The target is a YolD-like protein from Cytophagales.

Target sequence: MKTVEKIEKEQIKQLKFCRKEVLADKDARKKRDFDLMRAQALGNLLKNKVSITFETADEKVYQVQTTIWAVGSEFVCLKSDISIPINSIIEIE

Starting nanobody (VHH), numbered sequentially along the chain: QVQLQESGGGLVQAGGSLRLSCAASGSTFPIEAMGWYRQAPGKQREFVAISLTKRTFYAGSVKGRFTISRDNAKNTVYLQMNSLEPEDTAVYYCNVRTDDVNYWGQGTQVTVSA

In silico complex, binder last:
């Protein structure tokens, strides 16, 4: 059981990430990839915010509500100088 | 509001190069990001590249072939597209973000023939 802390996207700059993959289940990884691509399309066209749940290097879990600017090969861009490694993302709603 | 002027599209043979430009004007707020997206017929608009204040990001499909650059004095973003493939054929859209507001250009057609 992990406590989810809600934060503002500007606080993400202070967080540390590691490169470990937080989802063990391959079907969960495929769903995450699908949800990210859908969120990028909707955010770019409709300006919808999504809820992103992610884990930092110290294994704390955070949630942010924001738009997704871009989904790169390894990172999700939320704003200038604010990104989250895809491998750290647990869920997008 | 922000006006976007795109240029540089056209027809090119596979293996060729094109350079897209997009100039932004009319912004009363700092431009936070300038980037490029593309849409092929029957597909969703997809991310190509984005230039932020300190970082750039590329879609995996274009990394190593495309280079985004920016001239902040002119509020202009460029996309150098090298080693073009027929799969790069799409309408390319300039995207500019200010104060969390999203602005889109009208698009420029890029067609890559075999």
């Amino acid at each position: 059981m992990k406590t989810v802390e809600k934060i503002e996207k500007e606080q993400i700059k202070q967080l540390k990430f590691c490169r470990k993959e937080v989802l063990a289940d391959k079907d969960a990884r495929k769903k995450r990839d699908f949800d990210l691509m859908r969120a990028q399309a909707l955010g770019n066209l409709l300006k919808n915010k999504v809820s992103i749940t992610f884990e930092t290097a110290d294994e704390k879990v955070y949630q942010v509500q924001t738009t997704i600017w871009a989904v790169g090969s390894e990172f999700v861009c939320l704003k200038s100088d604010i990104s989250i490694p895809i491998n750290s993302i647990i869920e997008i709603e | 509001q922000v006006q976007l002027q795109e240029s540089g599209g056209g027809l090119v043979q596979a293996g060729g190069s094109l350079r897209l430009s997009c100039a932004a004007s009319g912004s009363t707020f700092p431009i936070e990001a300038m980037g490029w997206y593309r849409q092929a017929p029957g597909k969703q608009r997809e991310f190509v590249a984005i230039s932020l204040t300190k970082r750039t990001f590329y879609a995996g499909s274009v990394k190593g072939r495309f280079t985004i650059s920016r001239d902040n004095a002119k509020n202009t973003v460029y996309l150098q597209m090298n080693s073009l493939e027929p799969e790069d054929t799409a309408v390319y859209y300039c995207n500019v973000r200010t104060d969390d507001v999203n602005y889109w250009g009208q698009g420029t057609q890029v067609t890559v023939s075999a």

Each effect described here rests on how a structure prediction model rates the interface, so structures and outcomes alike are computed rather than measured.

## Step 1: Arg97→Pro

Arg97→Pro, in the binder's CDR3, is predicted to improve binding. The arginine hydrogen-bonds to target Asn44 and lies against target Trp69. Proline keeps only the tryptophan contact, and binder Trp104 also loses its hydrogen bond to the Asn44 backbone. Since the gain comes despite fewer polar contacts, it may reflect a stiffer loop that holds a compact ring against the indole. This variant becomes the working design.

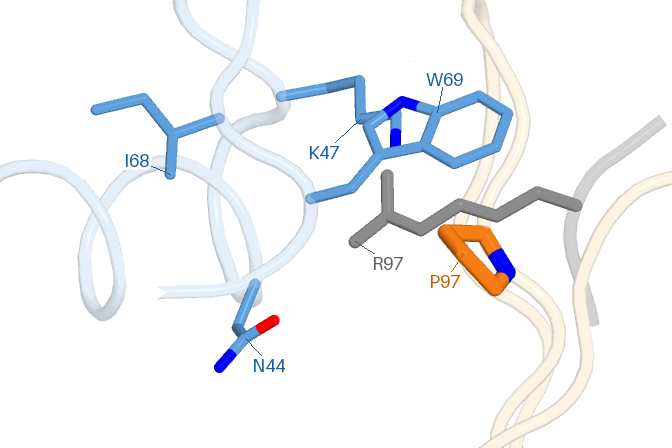
Arg97→Pro near target Asn44, Lys47 and Trp69, with the old side chain in gray, the new one in orange and target residues in blue. The close-ups each come from a single predicted structure, whose polar contacts are dashed; the description keeps to bonds found in a majority of the models.

## Step 2: Leu52→Ile + Phe57→Ala

The CDR2 pair Leu52→Ile + Phe57→Ala leaves predicted affinity about unchanged. Isoleucine retains leucine's contact with target Asp81 and exchanges Cys77 for Trp69. Phenylalanine covers target Phe75, Cys77 and Ser83, whereas alanine only grazes Cys77. New contacts elsewhere, including binder Ile50 against Trp69 and a salt bridge from binder Lys63 to target Glu74, may offset the missing ring. Neither mutation is kept.

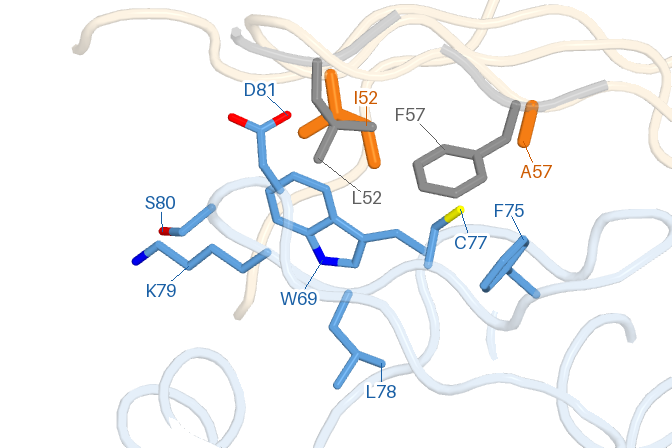
Leu52→Ile + Phe57→Ala, with target Trp69, Phe75, Cys77 and Asp81.

## Step 3: Asp99→Tyr

With Asp99→Tyr in CDR3, predicted affinity decreases. The aspartate forms salt bridges with two target lysines, Lys9 and Lys79, which a neutral aromatic side chain cannot reproduce. The mutant has no reliably modelled binding position, so its contacts are unknown, but the lost charge pairing is a plausible cause. Asp99 stays.

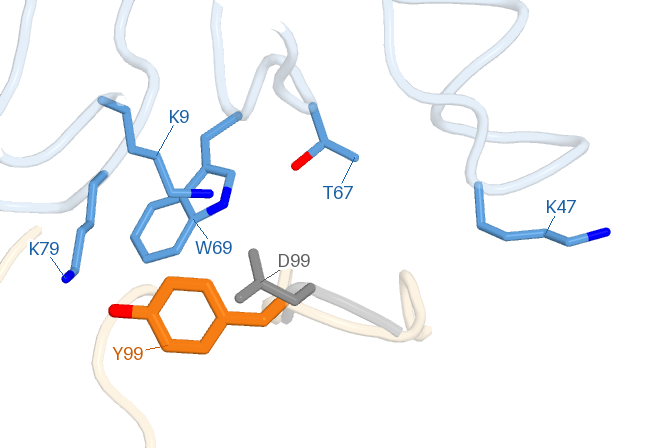
Asp99→Tyr, with target Lys9, Trp69 and Lys79.

## Step 4: Glu32→Trp + Phe57→Thr

Glu32→Trp + Phe57→Thr scores below the working design. In CDR1, the glutamate rests against target Trp69 and Lys79 and hydrogen-bonds to both the side chain and backbone of Ser80; tryptophan preserves only the Trp69 contact. In CDR2, threonine merely brushes target Gly72 and Cys77 instead of covering the Phe75 patch. Binder Arg55 also loses its hydrogen bond to target Ser83. Either mutation could be responsible, and both are dropped.

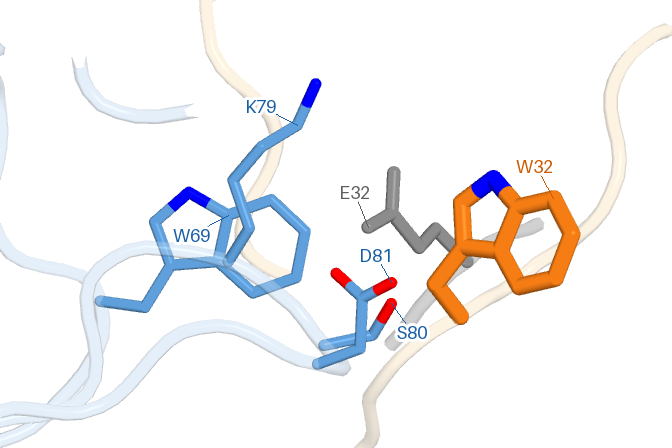
Glu32→Trp, with target Trp69, Lys79, Ser80 and Asp81.

## Step 5: Leu52→Ser + Pro97→Ala

Combining Leu52→Ser in CDR2 with Pro97→Ala in CDR3 is predicted to be severely damaging. Leucine sits against target Cys77 and Asp81, and proline against Trp69. The double mutant cannot be placed on the target with confidence. Both replacements remove nonpolar surface, and alanine also frees the backbone, but their separate effects cannot be resolved. The working design is unchanged.

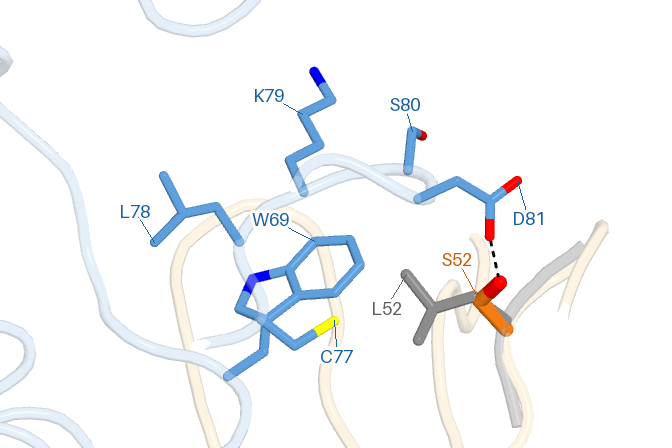
Leu52→Ser, with target Trp69, Cys77 and Asp81.

## Step 6: Asn102→His

Asn102→His, in CDR3, is predicted to be tolerated, scoring about level with the working design. Asparagine hydrogen-bonds to the backbone of target Gly43 and to Lys47. Histidine instead leans on target Asn44 and hydrogen-bonds to it, while binder Tyr37 gains contact with target Gln40 and binder Val101 with Lys47. In this background the two sets of contacts appear interchangeable, and the mutation is not adopted.

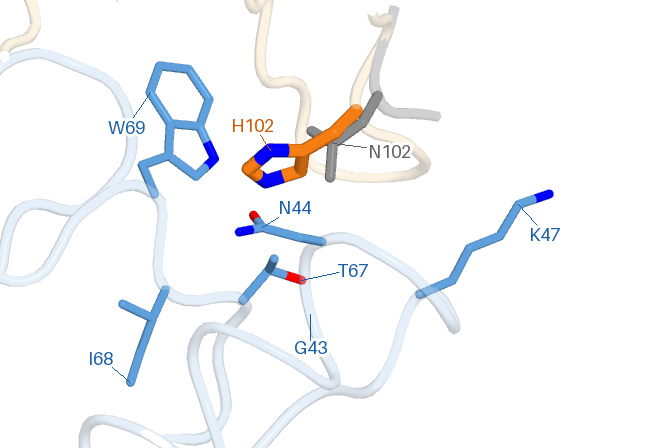
Asn102→His, with target Gly43, Asn44 and Lys47.

## Step 7: Leu52→Met

Predicted affinity increases substantially with Leu52→Met in CDR2. Leucine contacts target Cys77 and Asp81, whereas methionine spans Trp69 and Asp81. The surrounding loop gains three hydrogen bonds: binder Thr53 to Asp81, Arg55 to the Asp81 backbone, and the Tyr58 backbone to target Ser73. Binder Tyr37 loses its bond to the Trp69 backbone, and Asp99 its salt bridge with target Lys79.

Isoleucine reached the same two residues in step 2 without a net gain, although Phe57→Ala accompanied it. The longer, unbranched methionine may fit beside the indole in a way that lets all of CDR2 seat more closely. Met52 joins Pro97 in the working design.

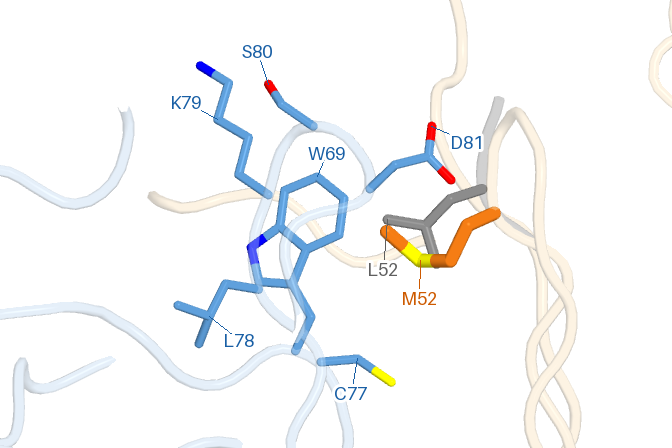
Leu52→Met, with target Trp69, Cys77 and Asp81.

## Step 8: Pro97→Val

Pro97→Val, in CDR3, is predicted to impair binding sharply. Valine still touches target Trp69, but the nanobody settles in a different position. Its framework residues Tyr37 and Gln44 pick up target Met37 and Phe34, respectively, while binder Glu32 loses contacts with Lys79 and the Ser80 backbone, and Ala33 leaves Trp69. A nonpolar side chain of similar size is thus no substitute, which suggests that proline contributes by constraining the backbone. Pro97 is retained.

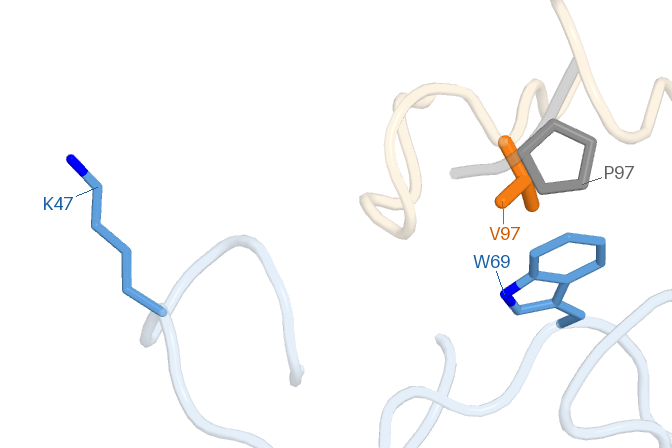
Pro97→Val, with target Lys47 and Trp69.

## Step 9: Thr98→Ile

The CDR3 mutation Thr98→Ile scores below the working design. The threonine's backbone hydrogen-bonds to target Lys47; isoleucine loses this bond and makes only a glancing contact with Trp69. Binder Asp99 trades its salt bridge with target Lys9 for one with Lys79, and both it and Tyr37 gain hydrogen bonds to Trp69. However, the Arg55 and Tyr58 bonds acquired in step 7 disappear, suggesting that a change in CDR3 can unsettle CDR2. The mutation is set aside.

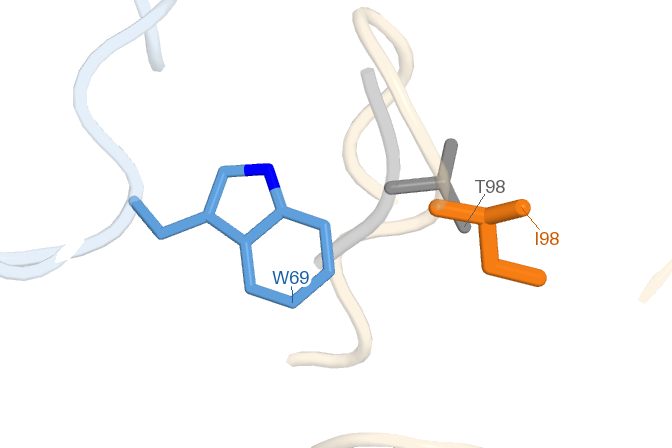
Thr98→Ile beside target Trp69.

## Step 10: Thr53→His + Asn102→Ser

Thr53→His + Asn102→Ser is predicted to impair binding. In CDR2, histidine keeps the main-chain hydrogen bond to target Asp81 but not the one made by the threonine hydroxyl. In CDR3, the shorter serine hardly reaches target Asn44 and Lys47, giving up asparagine's bonds to Lys47 and the Gly43 and Asn44 backbone. Binder Tyr58 also loses its bond to target Ser73, and gains elsewhere apparently do not compensate. The cost cannot be assigned to either mutation, and neither is carried forward.

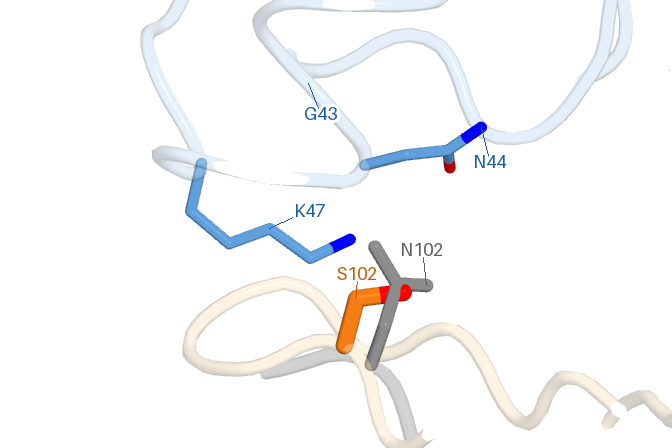
Asn102→Ser, with target Gly43, Asn44 and Lys47.

## Step 11: Thr98→Phe

Predicted affinity decreases with Thr98→Phe. Like isoleucine, the ring only skims target Trp69, and the backbone bond to Lys47 is lost. Binder Tyr37 gains hydrogen bonds and Asp99 recovers its salt bridge with target Lys79, but the Arg55 bond to the Asp81 backbone and the Tyr58 bond to Ser73 break again. Both larger, nonpolar residues seem to disturb the loop without finding useful surface to bury. Thr98 remains.

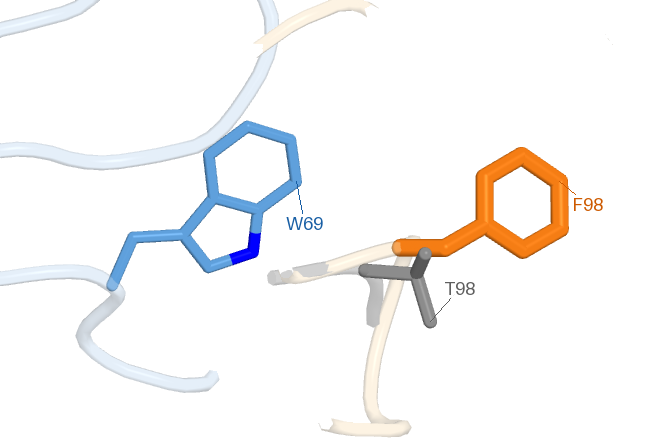
Thr98→Phe beside target Trp69.

## Step 12: Phe57→Met

Phe57→Met, in CDR2, is predicted to be damaging. Methionine contacts target Ala70 and Cys77 but not Phe75 or Ser83, and the binder moves on the target. Binder Ile50 slides from Ala70 to Trp69, Phe47 leaves Gly72, and Glu32 leaves Lys79. The flat ring probably helps fix the orientation, although step 2 shows that its loss can be absorbed in another context. The working design keeps Phe57.

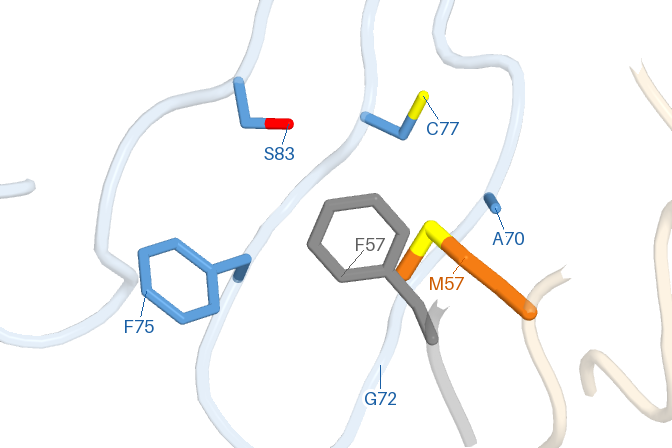
Phe57→Met, with target Ala70, Phe75, Cys77 and Ser83.

## Step 13: Arg55→Leu + Phe57→Tyr

Together, the CDR2 mutations Arg55→Leu + Phe57→Tyr score below the working design. Tyrosine preserves the ring's contacts with target Phe75, Cys77 and Ser83 and adds a hydrogen bond to Ser83. Leucine rests on target Asp81 and bonds to it through the main chain, but cannot replace arginine's side-chain bonds to Ser83 and the Asp81 backbone. Losing those bonds and a positive charge near Asp81 may explain the result, though neither mutation is tested alone. Both are discarded.

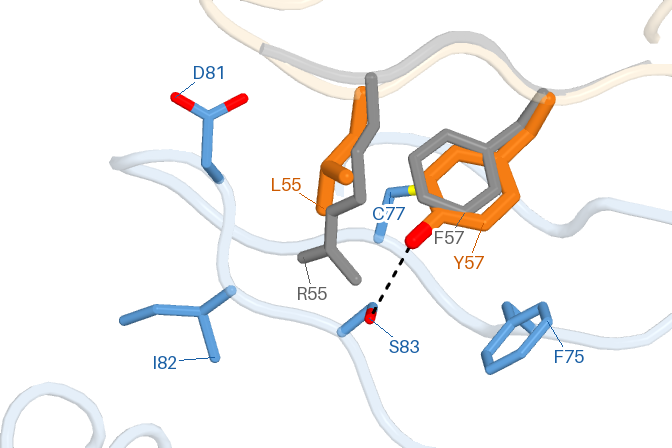
Arg55→Leu + Phe57→Tyr, with target Phe75, Cys77, Asp81 and Ser83.

## Step 14: Ala33→Phe + Ile50→Tyr

For Ala33→Phe + Ile50→Tyr, predicted affinity decreases steeply. Ala33 in CDR1 lies against target Trp69, and Ile50 in CDR2 against the adjacent Ala70. With aromatic rings at both positions, the model finds no dependable arrangement of the complex. Crowding around Trp69 is a reasonable inference, but either ring or both could cause it. The pair is not kept.

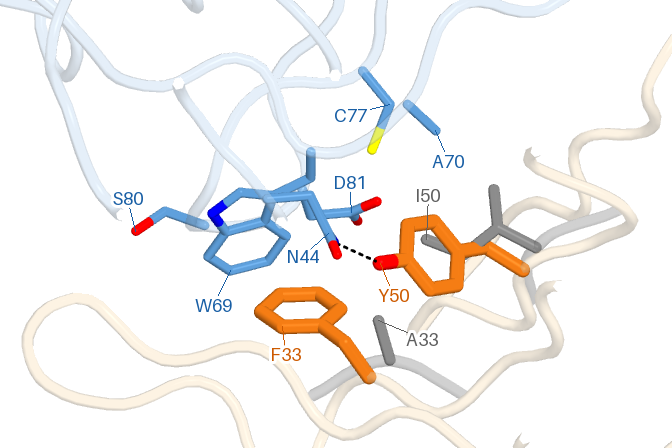
Ala33→Phe + Ile50→Tyr, with target Trp69, Ala70 and Cys77.

## Step 15: Asn102→His

Asn102→His, now made alongside Met52, is predicted to impair binding. Histidine again hydrogen-bonds to target Asn44 and also touches Trp69, replacing asparagine's bonds to Lys47 and the Gly43 and Asn44 backbone. All three CDR2 hydrogen bonds gained in step 7 are lost. The earlier background lacked these bonds, which may be why the same mutation was neutral in step 6. Asn102 stays.

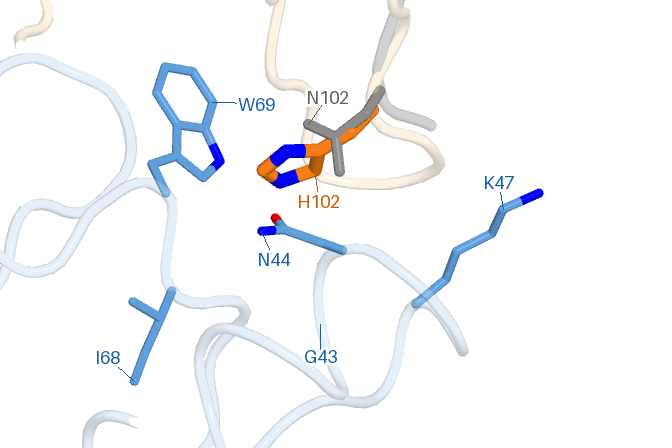
Asn102→His, with target Gly43, Asn44, Lys47 and Trp69.

## Step 16: Ala33→Gly + Asp100→Glu

Ala33→Gly + Asp100→Glu is predicted to be advantageous. Removing the CDR1 methyl group leaves only faint contact with target Trp69, while in CDR3 glutamate, like aspartate, scarcely reaches target Lys47. Binder Met52 adds a contact with target Cys77, and Ile50 loses one with Ala70. Glycine may leave more room around the tryptophan, but these small changes do not clearly explain the gain, and neither mutation can be credited alone. Both enter the working design.

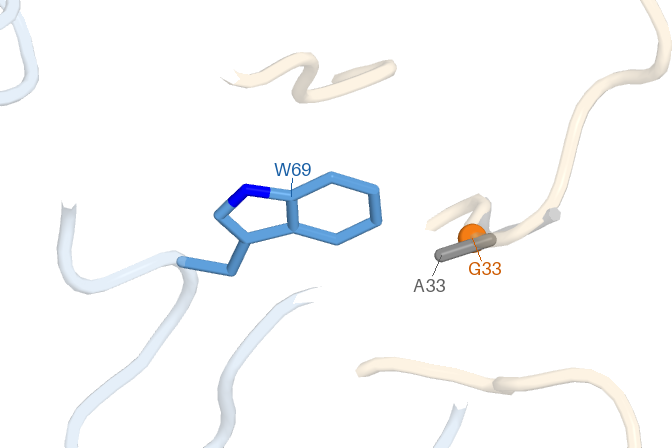
Ala33→Gly beside target Trp69.

## Final design and target preferences

The best design carries Ala33→Gly + Leu52→Met + Arg97→Pro + Asp100→Glu. It scores far above the starting nanobody, and its interface is modelled with confidence.

Final sequence: QVQLQESGGGLVQAGGSLRLSCAASGSTFPIEGMGWYRQAPGKQREFVAISMTKRTFYAGSVKGRFTISRDNAKNTVYLQMNSLEPEDTAVYYCNVPTDEVNYWGQGTQVTVSA

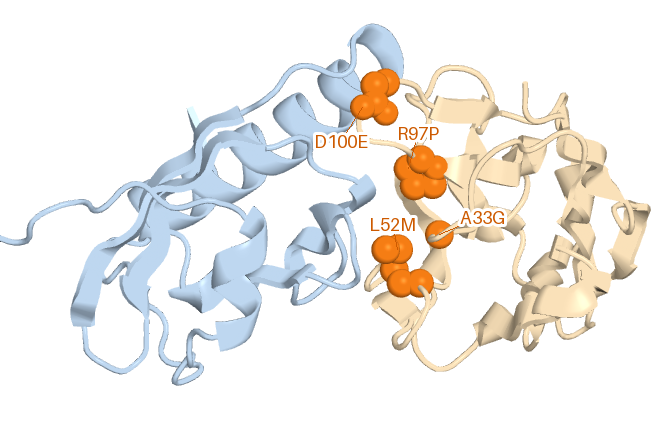
The whole final complex, with the target in pale blue, the binder in pale orange and side chains that differ from the start as orange spheres.

The predictions favor a close, uncrowded fit around target Trp69. On the binder, this means proline at 97, methionine at 52 and a very small residue at 33, with Glu32 also reaching target Lys79 and the Ser80 backbone. Phenylalanine at 57 suits the patch formed by target Phe75, Cys77 and Ser83. Framework residues Tyr37, Phe47 and Trp104, never varied here, extend the modelled interface over target Gln40, Asn44 and Ala70 to Gly72.

Around this center, the predictions favor polar partners. Binder Thr53 and Arg55 engage target Asp81 and Ser83, while the Tyr58 backbone pairs with Ser73. An acidic residue at 99 meets target Lys9 and Lys79, and Thr98 and Asn102 hold Lys47, with Asn102 also binding the backbone of Gly43 and Asn44.

The changes to avoid, on these predictions, are paired aromatic rings at 33 and 50, large nonpolar residues at 98, removal of the charge at 99 and replacement of Pro97. Mutations that break the CDR2 hydrogen bonds to target Asp81 and Ser73 are also disfavored, even when they add contacts elsewhere.